Student: The surface this nanobody covers on SH3 domain-binding glutamic acid-rich-like protein 3 includes an acidic helix, the loop after it, a strand and part of another helix.

The target sequence is: MGDVTVYYSSVSSNLEIKKDQQRIEMILKKSYKGNPIKYIDIAADSEAKERMRDIAGNPKALPPQICKGNEYLGDFAAFFDAIEREDLDGFLKIDYN

The starting binder is: EVQLVESGGGVVQPGGSLRLSCAASGFTISEAVMYWYRQAAGIERELIASISPGGRIEYADSVKGRFTISRDNSENTMYLQMNSLRAEDTGLYYCVKQDPSSGSYRRGSKVWGQGTLVTVSS

Backbone model:
């Protein structure tokens, strides 16, 4: 249906958002080497910001947000929960056919 | 309470058409990300079409060009127009609502309809 996409902001002044984004990137790049995960910076792309909020179903949604095409997968809390449940593949809808 | 009721499924010959409907209650359909999923026997559910509140539409490659998602806000109803149907389109079709992000960094859940059966056979 579409690639896993992480919407993030390179210019967030919120330290917790910056930490959360860095952790997502670090974990995903390590865990899914060679998988086409897209990272979209919303800081200079108002269309991407609107798309993130539209897919999240929340006009006030803040990064990071994780989607697969138009399918909303969740935010950092959902990502962390998937790690604790040892089900990151299931959370990202990744199928190793 | 949120409810989704699918209808319009049936038996159709290959090359035929069907229009599925999803009547929504308990929320405004144009304010939610809405999905159509299908499930063939012995296979996991497949996301086949989506429409966002802003009108962004996506299709799975397997249905692109043959299926059209739409909604009628005055009737609070979503539709799936299915043309050029094939045997592999046989399955149970679900209407699905994405609960929005709450703004508290949590995964939104999905609300599923009961499904409507589409059978494509010669």
């Amino acid at each position: 249906m579409g690639d896993v996409t992480v919407y993030y902001s390179s210019v967030s002044s919120n330290l917790e958002i910056k930490k959360d984004q860095q952790r997502i990137e670090m974990i995903l790049k390590k865990s899914y080497k060679g998988n086409p995960i897209k990272y979209i910076d919303i800081a200079a792309d108002s269309e991407a910001k609107e798309r993130m909020r539209d897919i999240a179903g929340n006009p006030k949604a803040l990064p990071p947000q994780i989607c697969k095409g138009n399918e909303y997968l969740g935010d950092f809390a959902a990502f962390f929960d998937a790690i604790e449940r040892e089900d990151l593949d299931g959370f990202l809808k990744i199928d190793y056919n | 309470e949120v409810q989704l009721v699918e209808s319009g499924g049936g038996v159709v010959q290959p090359g035929g058409s069907l229009r599925l409907s999803c009547a929504a209650s308990g929320f405004t359909i144009s304010e939610a990300v809405m999905y159509w999923y299908r499930q063939a026997a012995g296979i996991e559910r497949e996301l086949i079409a989506s429409i966002s509140p802003g009108g962004r539409i996506e299709y799975a490659d397997s249905v692109k060009g043959r299926f059209t998602i739409s909604r009628d806000n005055s009737e609070n109803t979503m539709y799936l127009q299915m043309n050029s149907l094939r045997a592999e389109d046989t399955g149970l079709y679900y209407c699905v609502k994405q609960d929005p992000s709450s703004g508290s960094y949590r995964r939104g859940s999905k609300v599923w309809g009961q499904g409507t059966l589409v059978t494509v056979s010669s």

How do they meet?

Tutor: All the structures and binding outcomes here come from a prediction model, and none is measured. Numbering runs sequentially along each chain, with no antibody scheme. The binder's CDR2 faces target Glu47 and Asp54 on the acidic helix, along with Asn70 just before the strand. CDR1 lies against target Ile55 and the strand residues Glu71 and Tyr72, while CDR3 reaches the target's loop at Gly57 and its other helix at Ala78. This starting design is the current lead.

Student: What happens with E58T in CDR2 and R107F in CDR3 together?

Tutor: The design ranks lower. Binder Glu58 rests against target Gly69 and Asn70 and hydrogen-bonds to the Asn70 backbone. Binder Arg107 touches target Ala78, near the like charge of Arg85. The model cannot place the variant reliably, so its new contacts are unknown, and this pair alone cannot separate the two effects.

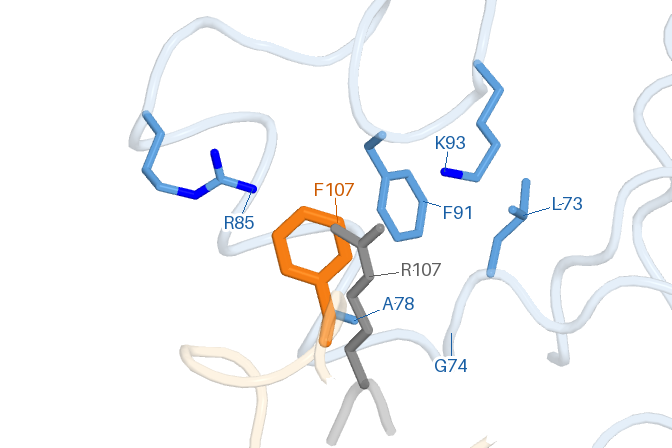
R107F is shown near target Ala78, Arg85 and Phe91, with the old side chain gray, the new one orange and target residues blue. In every panel, a dashed line is a polar contact in that particular model; only those that persist from model to model count as bonds in the text.

Student: What about Y35R, in CDR1?

Tutor: The predicted effect is negative. Binder Tyr35 lies against target Glu71 and hydrogen-bonds to the Tyr72 backbone. Arginine might seem a natural partner for that glutamate, but no dependable binding arrangement emerges. Perhaps a long, charged side chain is hard to accommodate against the strand.

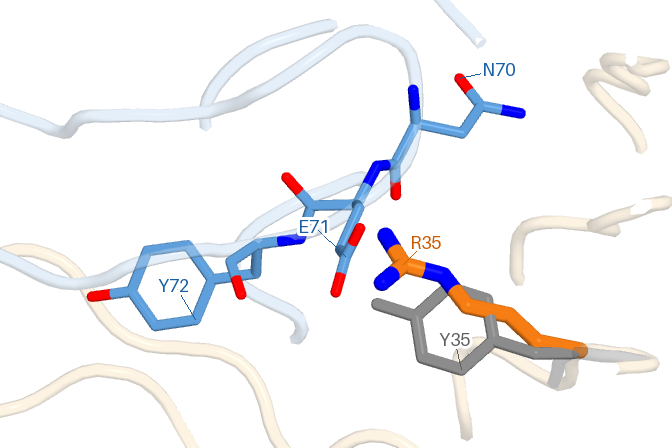
Y35R is overlaid on the earlier design's pose beside target Asn70, Glu71 and Tyr72.

Student: And V33S, in the same loop?

Tutor: It is predicted to be harmless, ranking about the same, so the current lead stays. Binder Val33 makes a nonpolar contact with target Ile55, whereas serine hydrogen-bonds to that residue's backbone. Elsewhere, binder Glu58 gains contact with target Met1, and binder Arg107 forms a salt bridge with target Asp87. The new interactions may roughly repay the lost one.

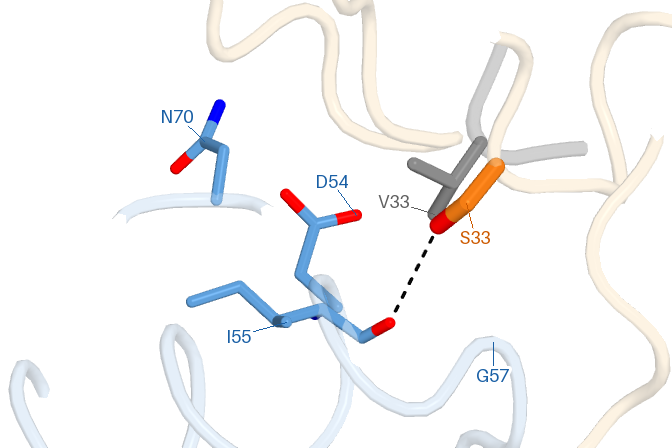
V33S appears with target Asp54, Ile55, Gly57 and Asn70.

Student: How does P53N in CDR2 fare?

Tutor: That design is less likely to bind, by the model. Binder Pro53 only grazes target Asp54, and the asparagine variant has no trustworthy placement, so contacts explain little. Proline restricts the backbone, and it may hold CDR2 in a shape that lets its neighbors reach the helix.

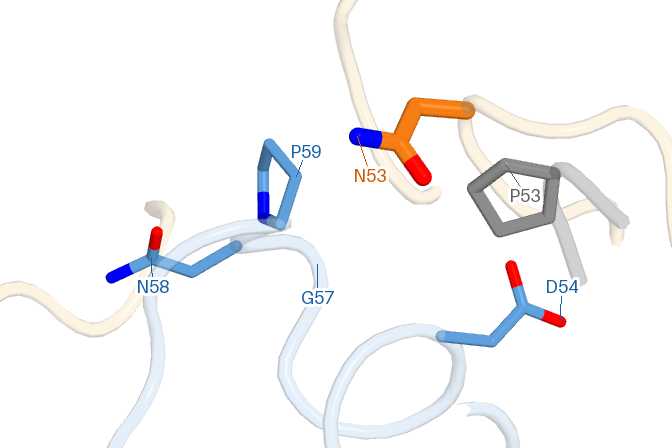
P53N is shown with target Asp54, Gly57, Asn58 and Pro59.

Student: What does R56K, also in CDR2, do?

Tutor: It is computed to be unfavorable. Binder Arg56 forms salt bridges with target Glu47 and Asp54, leans on Arg51, and uses its backbone to hydrogen-bond to target Asn70. Lysine keeps the charge, yet the predicted complex becomes uncertain. Arginine's broad guanidinium group probably spans the acidic side chains in a way that lysine's amine cannot.

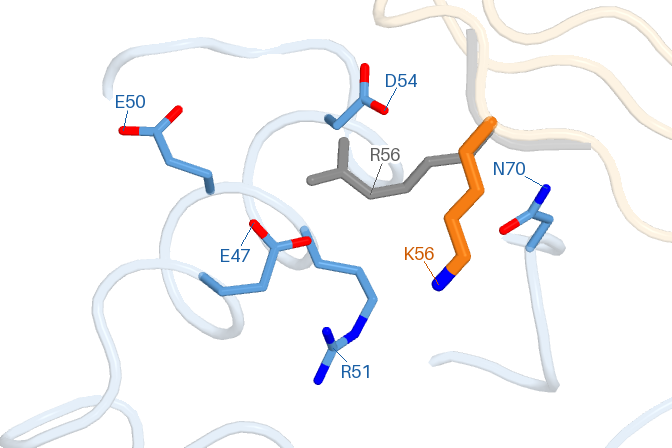
R56K is overlaid on the earlier pose near target Glu47, Arg51, Asp54 and Asn70.

Student: How about Q98S, in CDR3?

Tutor: It ranks lower than the current lead. Binder Gln98 sits against the ring of target Tyr72. Serine may be too short to reach it, although the model offers no reliable complex in which to check.

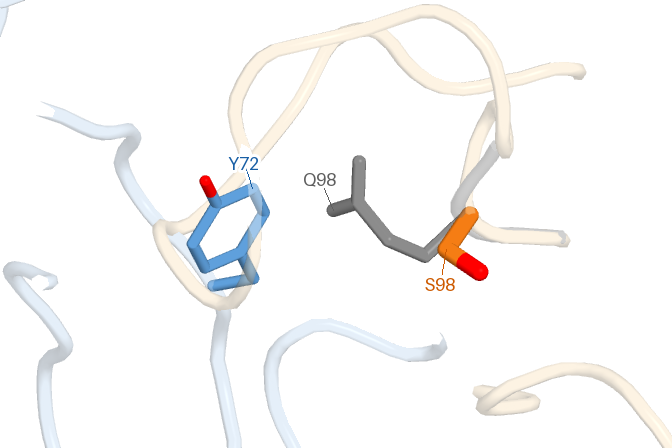
Q98S is superimposed on the earlier pose next to target Tyr72.

Student: What comes of E58L?

Tutor: This substitution is predicted to be harmful. Leucine's side chain cannot make the hydrogen bond from binder Glu58 to the backbone of target Asn70, and the variant's position is unresolved. A polar group with enough reach seems to suit this target loop, which would also fit the earlier design containing threonine.

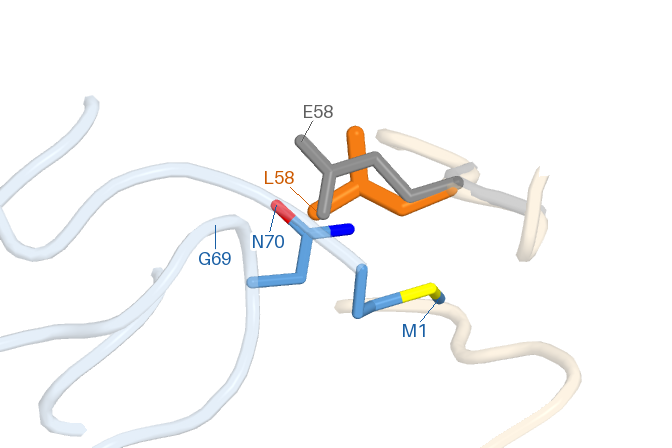
E58L is laid onto the earlier pose beside target Met1, Gly69 and Asn70.

Student: And V33Y?

Tutor: The predicted effect is negative. Binder Val33 fits against target Ile55, but with tyrosine the model settles on no clear arrangement. Since serine is tolerated, the likely difficulty is finding room for an aromatic ring at the end of the helix.

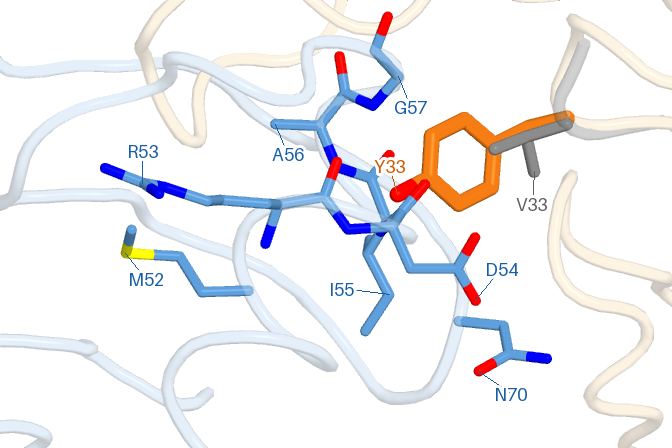
V33Y is overlaid on the earlier pose among target Asp54, Ile55, Gly57 and Asn70.

Student: What if P53N is combined with R56S?

Tutor: The combination ranks lower. Serine cannot replace the salt bridges from binder Arg56 to target Glu47 and Asp54, and the binder also loses the proline beside Asp54. No credible complex is predicted. P53N is already unfavorable alone, so the cost of R56S cannot be isolated.

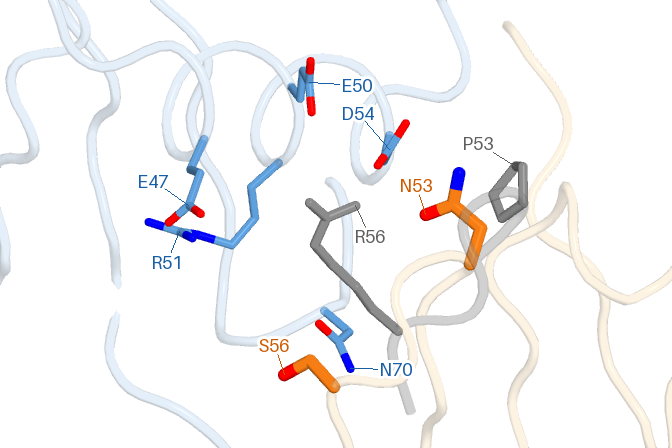
R56S and P53N appear with target Glu47, Arg51, Asp54 and Asn70.

Student: Where does S52Y, in CDR2, leave the design?

Tutor: It is less likely to bind, by the model. Binder Ser52 hydrogen-bonds to target Asp54. Tyrosine also has a hydroxyl, but carries it much farther out on a rigid ring, which could crowd the helix. That remains an inference, because the variant cannot be positioned with confidence.

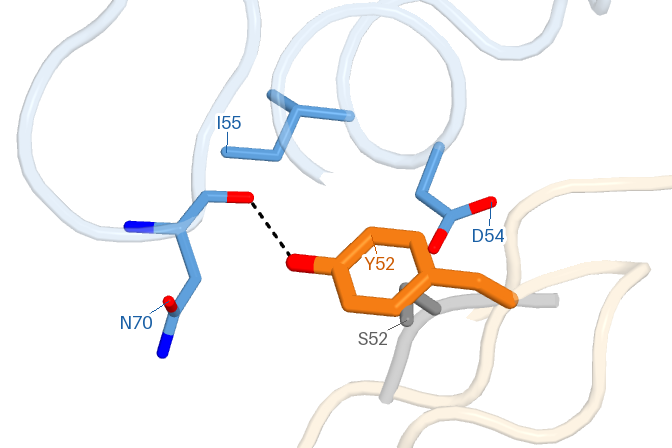
S52Y is shown beside target Asp54, Ile55 and Asn70.

Student: How do Y35V and P53N do together?

Tutor: They are computed to be unfavorable. Valine lacks the hydroxyl that links binder Tyr35 to the backbone of target Tyr72, and the new contacts are uncertain. Losing binder Pro53 could account for the result by itself, so this says little about valine.

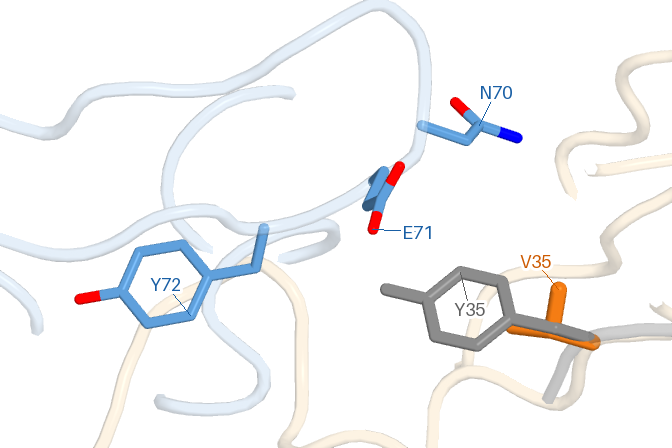
Y35V is superimposed on the earlier pose with target Asn70, Glu71 and Tyr72.

Student: And P53I with Q98R?

Tutor: This pair is predicted to be harmful, so the starting design remains the current lead. It replaces the binder's proline near target Asp54 and its glutamine against target Tyr72, and yields no dependable placement. A looser CDR2, a larger charged group by the strand, or both could be responsible.

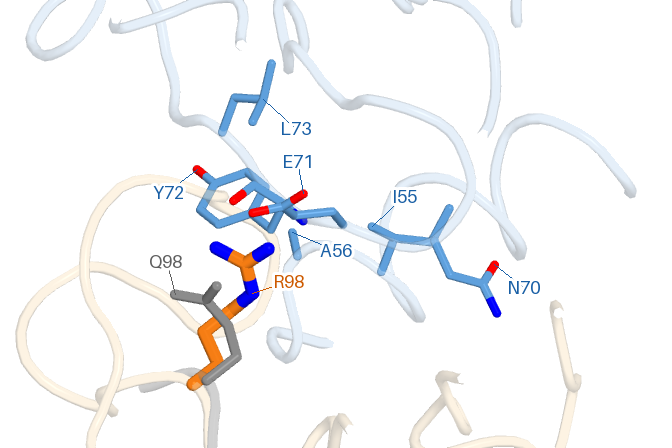
Q98R is overlaid on the earlier pose near target Ile55, Glu71 and Tyr72.

Student: What does Y35N do?

Tutor: It ranks higher and becomes the current lead. Binder Asn35 has no stable target contact, giving up tyrosine's interactions with target Glu71 and Tyr72. The binder's framework residues Tyr37 and Leu47 also lose hold of Glu71. In exchange, binder Val33 and Ser50 settle against target Asn70, and binder Glu58 against target Met1. A smaller residue may let the surrounding surface seat better than tyrosine or arginine allows.

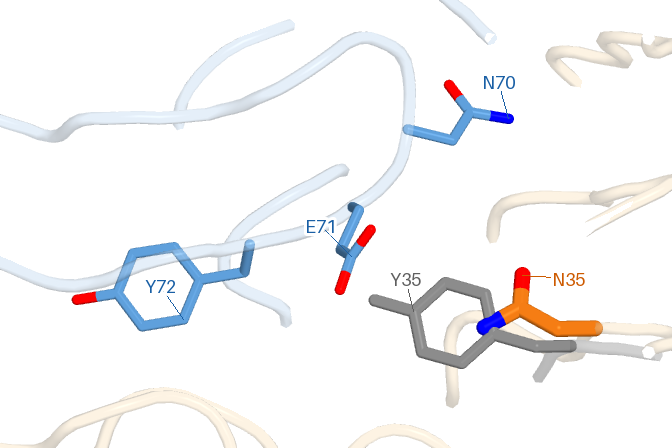
Y35N appears beside target Asn70, Glu71 and Tyr72.

Student: With Y35N carried forward, what about Y105N in CDR3?

Tutor: The predicted effect is positive, and this design takes over as the current lead. Binder Tyr105 touches target Ala77, while asparagine makes no lasting contact. However, neighboring binder Arg106 now lies against target Asp75 and forms a salt bridge with it, and binder Ser101 gains a hydrogen bond to the backbone of target Ala56. Binder Glu58 loses its contact with target Met1. Removing the ring may free CDR3 to bring its arginine toward the acid.

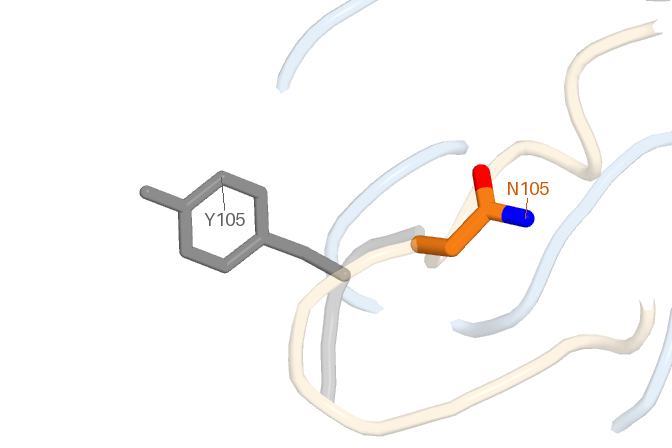
Y105N is shown with the old binder laid onto the new pose and no target residue close enough to draw.

Student: How does P53N fare in this background?

Tutor: It ranks far lower. In the current lead, binder Pro53 rests on target Asp54, and with asparagine the model finds no convincing complex. The substitution is unfavorable in both backgrounds, which supports the idea that proline shapes CDR2.

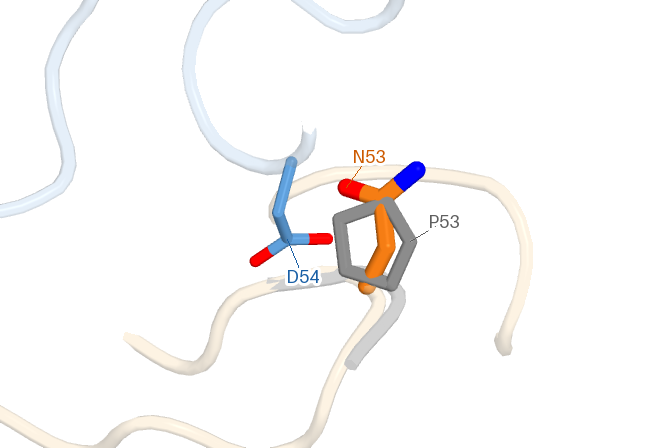
P53N is shown next to target Asp54.

Student: What about S52T and G54K together, both in CDR2?

Tutor: The pair is predicted to be helpful, and both join the current lead. Binder Thr52 keeps serine's hydrogen bond to target Asp54 and adds close contact with Asp54 and Asn70. Binder Lys54 preserves glycine's backbone hydrogen bond to target Asp54, lies along that residue, and forms a salt bridge with target Glu50. Elsewhere, binder Ser101 gains a hydrogen bond to target Asn58, while binder Pro53 draws away from target Asp54. Both substitutions look suited to an acidic helix, but neither can take the credit alone.

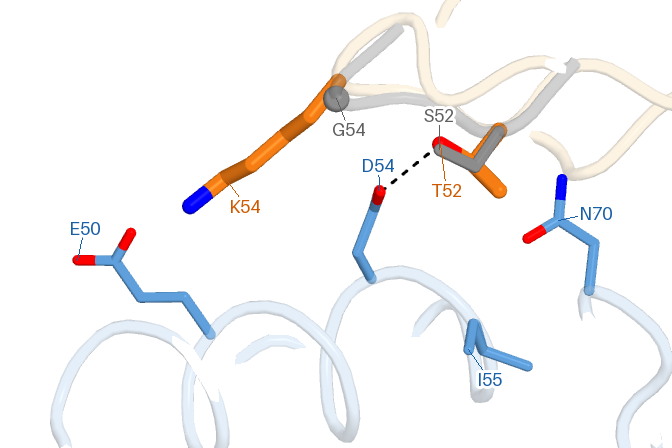
S52T and G54K appear with target Glu50, Asp54, Ile55 and Asn70.

Student: What happens with V33I?

Tutor: The design is far less likely to bind, by the model. Binder Ile33 touches target Ile55 just as valine does, so the local contact does not explain it. The losses are in CDR3: binder Ser101 loses a hydrogen bond to target Asn58, and binder Arg106 loses its salt bridge and backbone hydrogen bond with target Asp75. The extra carbon may shift the binder enough to disturb those distant contacts.

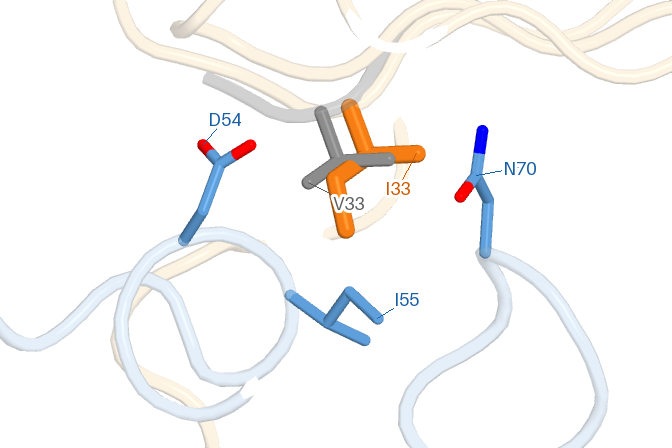
V33I is shown with target Asp54, Ile55 and Asn70.

Student: And V33R with R107F?

Tutor: They are computed to be strongly unfavorable. Binder Val33 sits against target Ile55, while binder Arg107 only skims the target around Leu73, Ala78 and Phe91. The variant has no reliable placement. Crowding at position 33 would fit the tyrosine and isoleucine results, but neither substitution appears alone, so their shares are unknown.

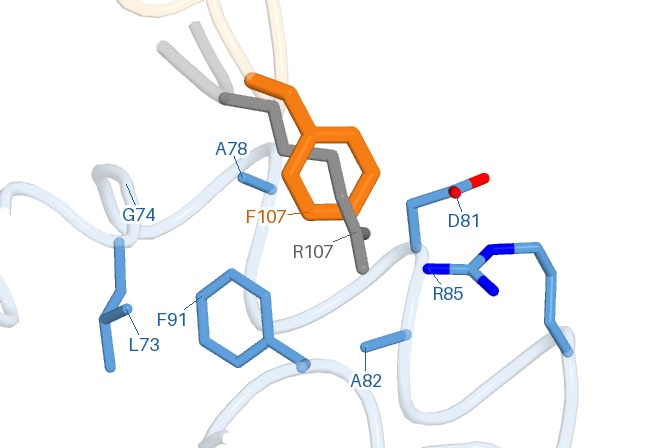
R107F appears among target Leu73, Ala78, Asp81, Ala82 and Phe91.

Student: Which design is best overall?

Tutor: The one carrying Y35N, S52T, G54K and Y105N. It ranks far higher than the start, and its predicted interface is moderately confident.

Its sequence is: EVQLVESGGGVVQPGGSLRLSCAASGFTISEAVMNWYRQAAGIERELIASITPKGRIEYADSVKGRFTISRDNSENTMYLQMNSLRAEDTGLYYCVKQDPSSGSNRRGSKVWGQGTLVTVSS

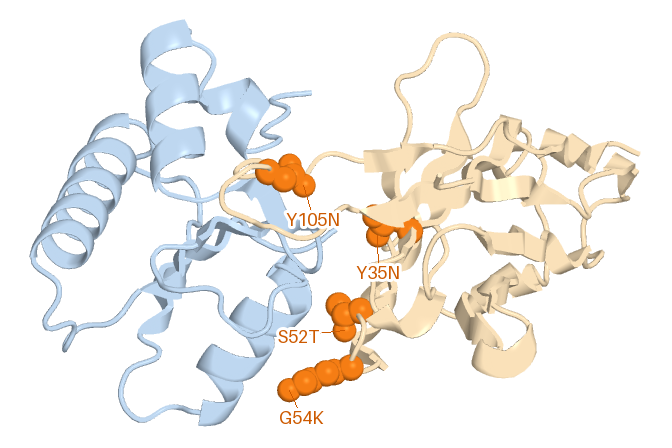
The whole final complex shows the target in pale blue and the binder in pale orange, with side chains that differ from the start as orange spheres.

Student: So what does this target want from a binder?

Tutor: The predictions favor a CDR2 that meets the acidic helix with positive charges and small hydrogen-bonding groups. Binder Arg56 pairs with target Glu47 and Asp54, and lysine is no substitute there. Binder Thr52 and Lys54, favored as a pair, engage target Asp54 and Glu50. Binder Pro53 probably holds the loop's shape, and binder Glu58 reaches the backbone of target Asn70.

In CDR3, the favored design keeps binder Gln98 against target Tyr72, binder Ser101 by target Ala56 and Asn58, and binder Arg106 paired with target Asp75, though Ser101 and Arg106 are supported only by their modelled contacts. At binder positions 35 and 105, the model prefers asparagine to tyrosine, apparently because giving up a contact lets other residues fit better.

Binder position 33 does best with something small, valine or serine, beside target Ile55. The predictions argue against anything larger there, a bulky ring at 52, arginine at 35, losing the proline at 53, leucine at 58, or shortening the glutamine at 98 to serine.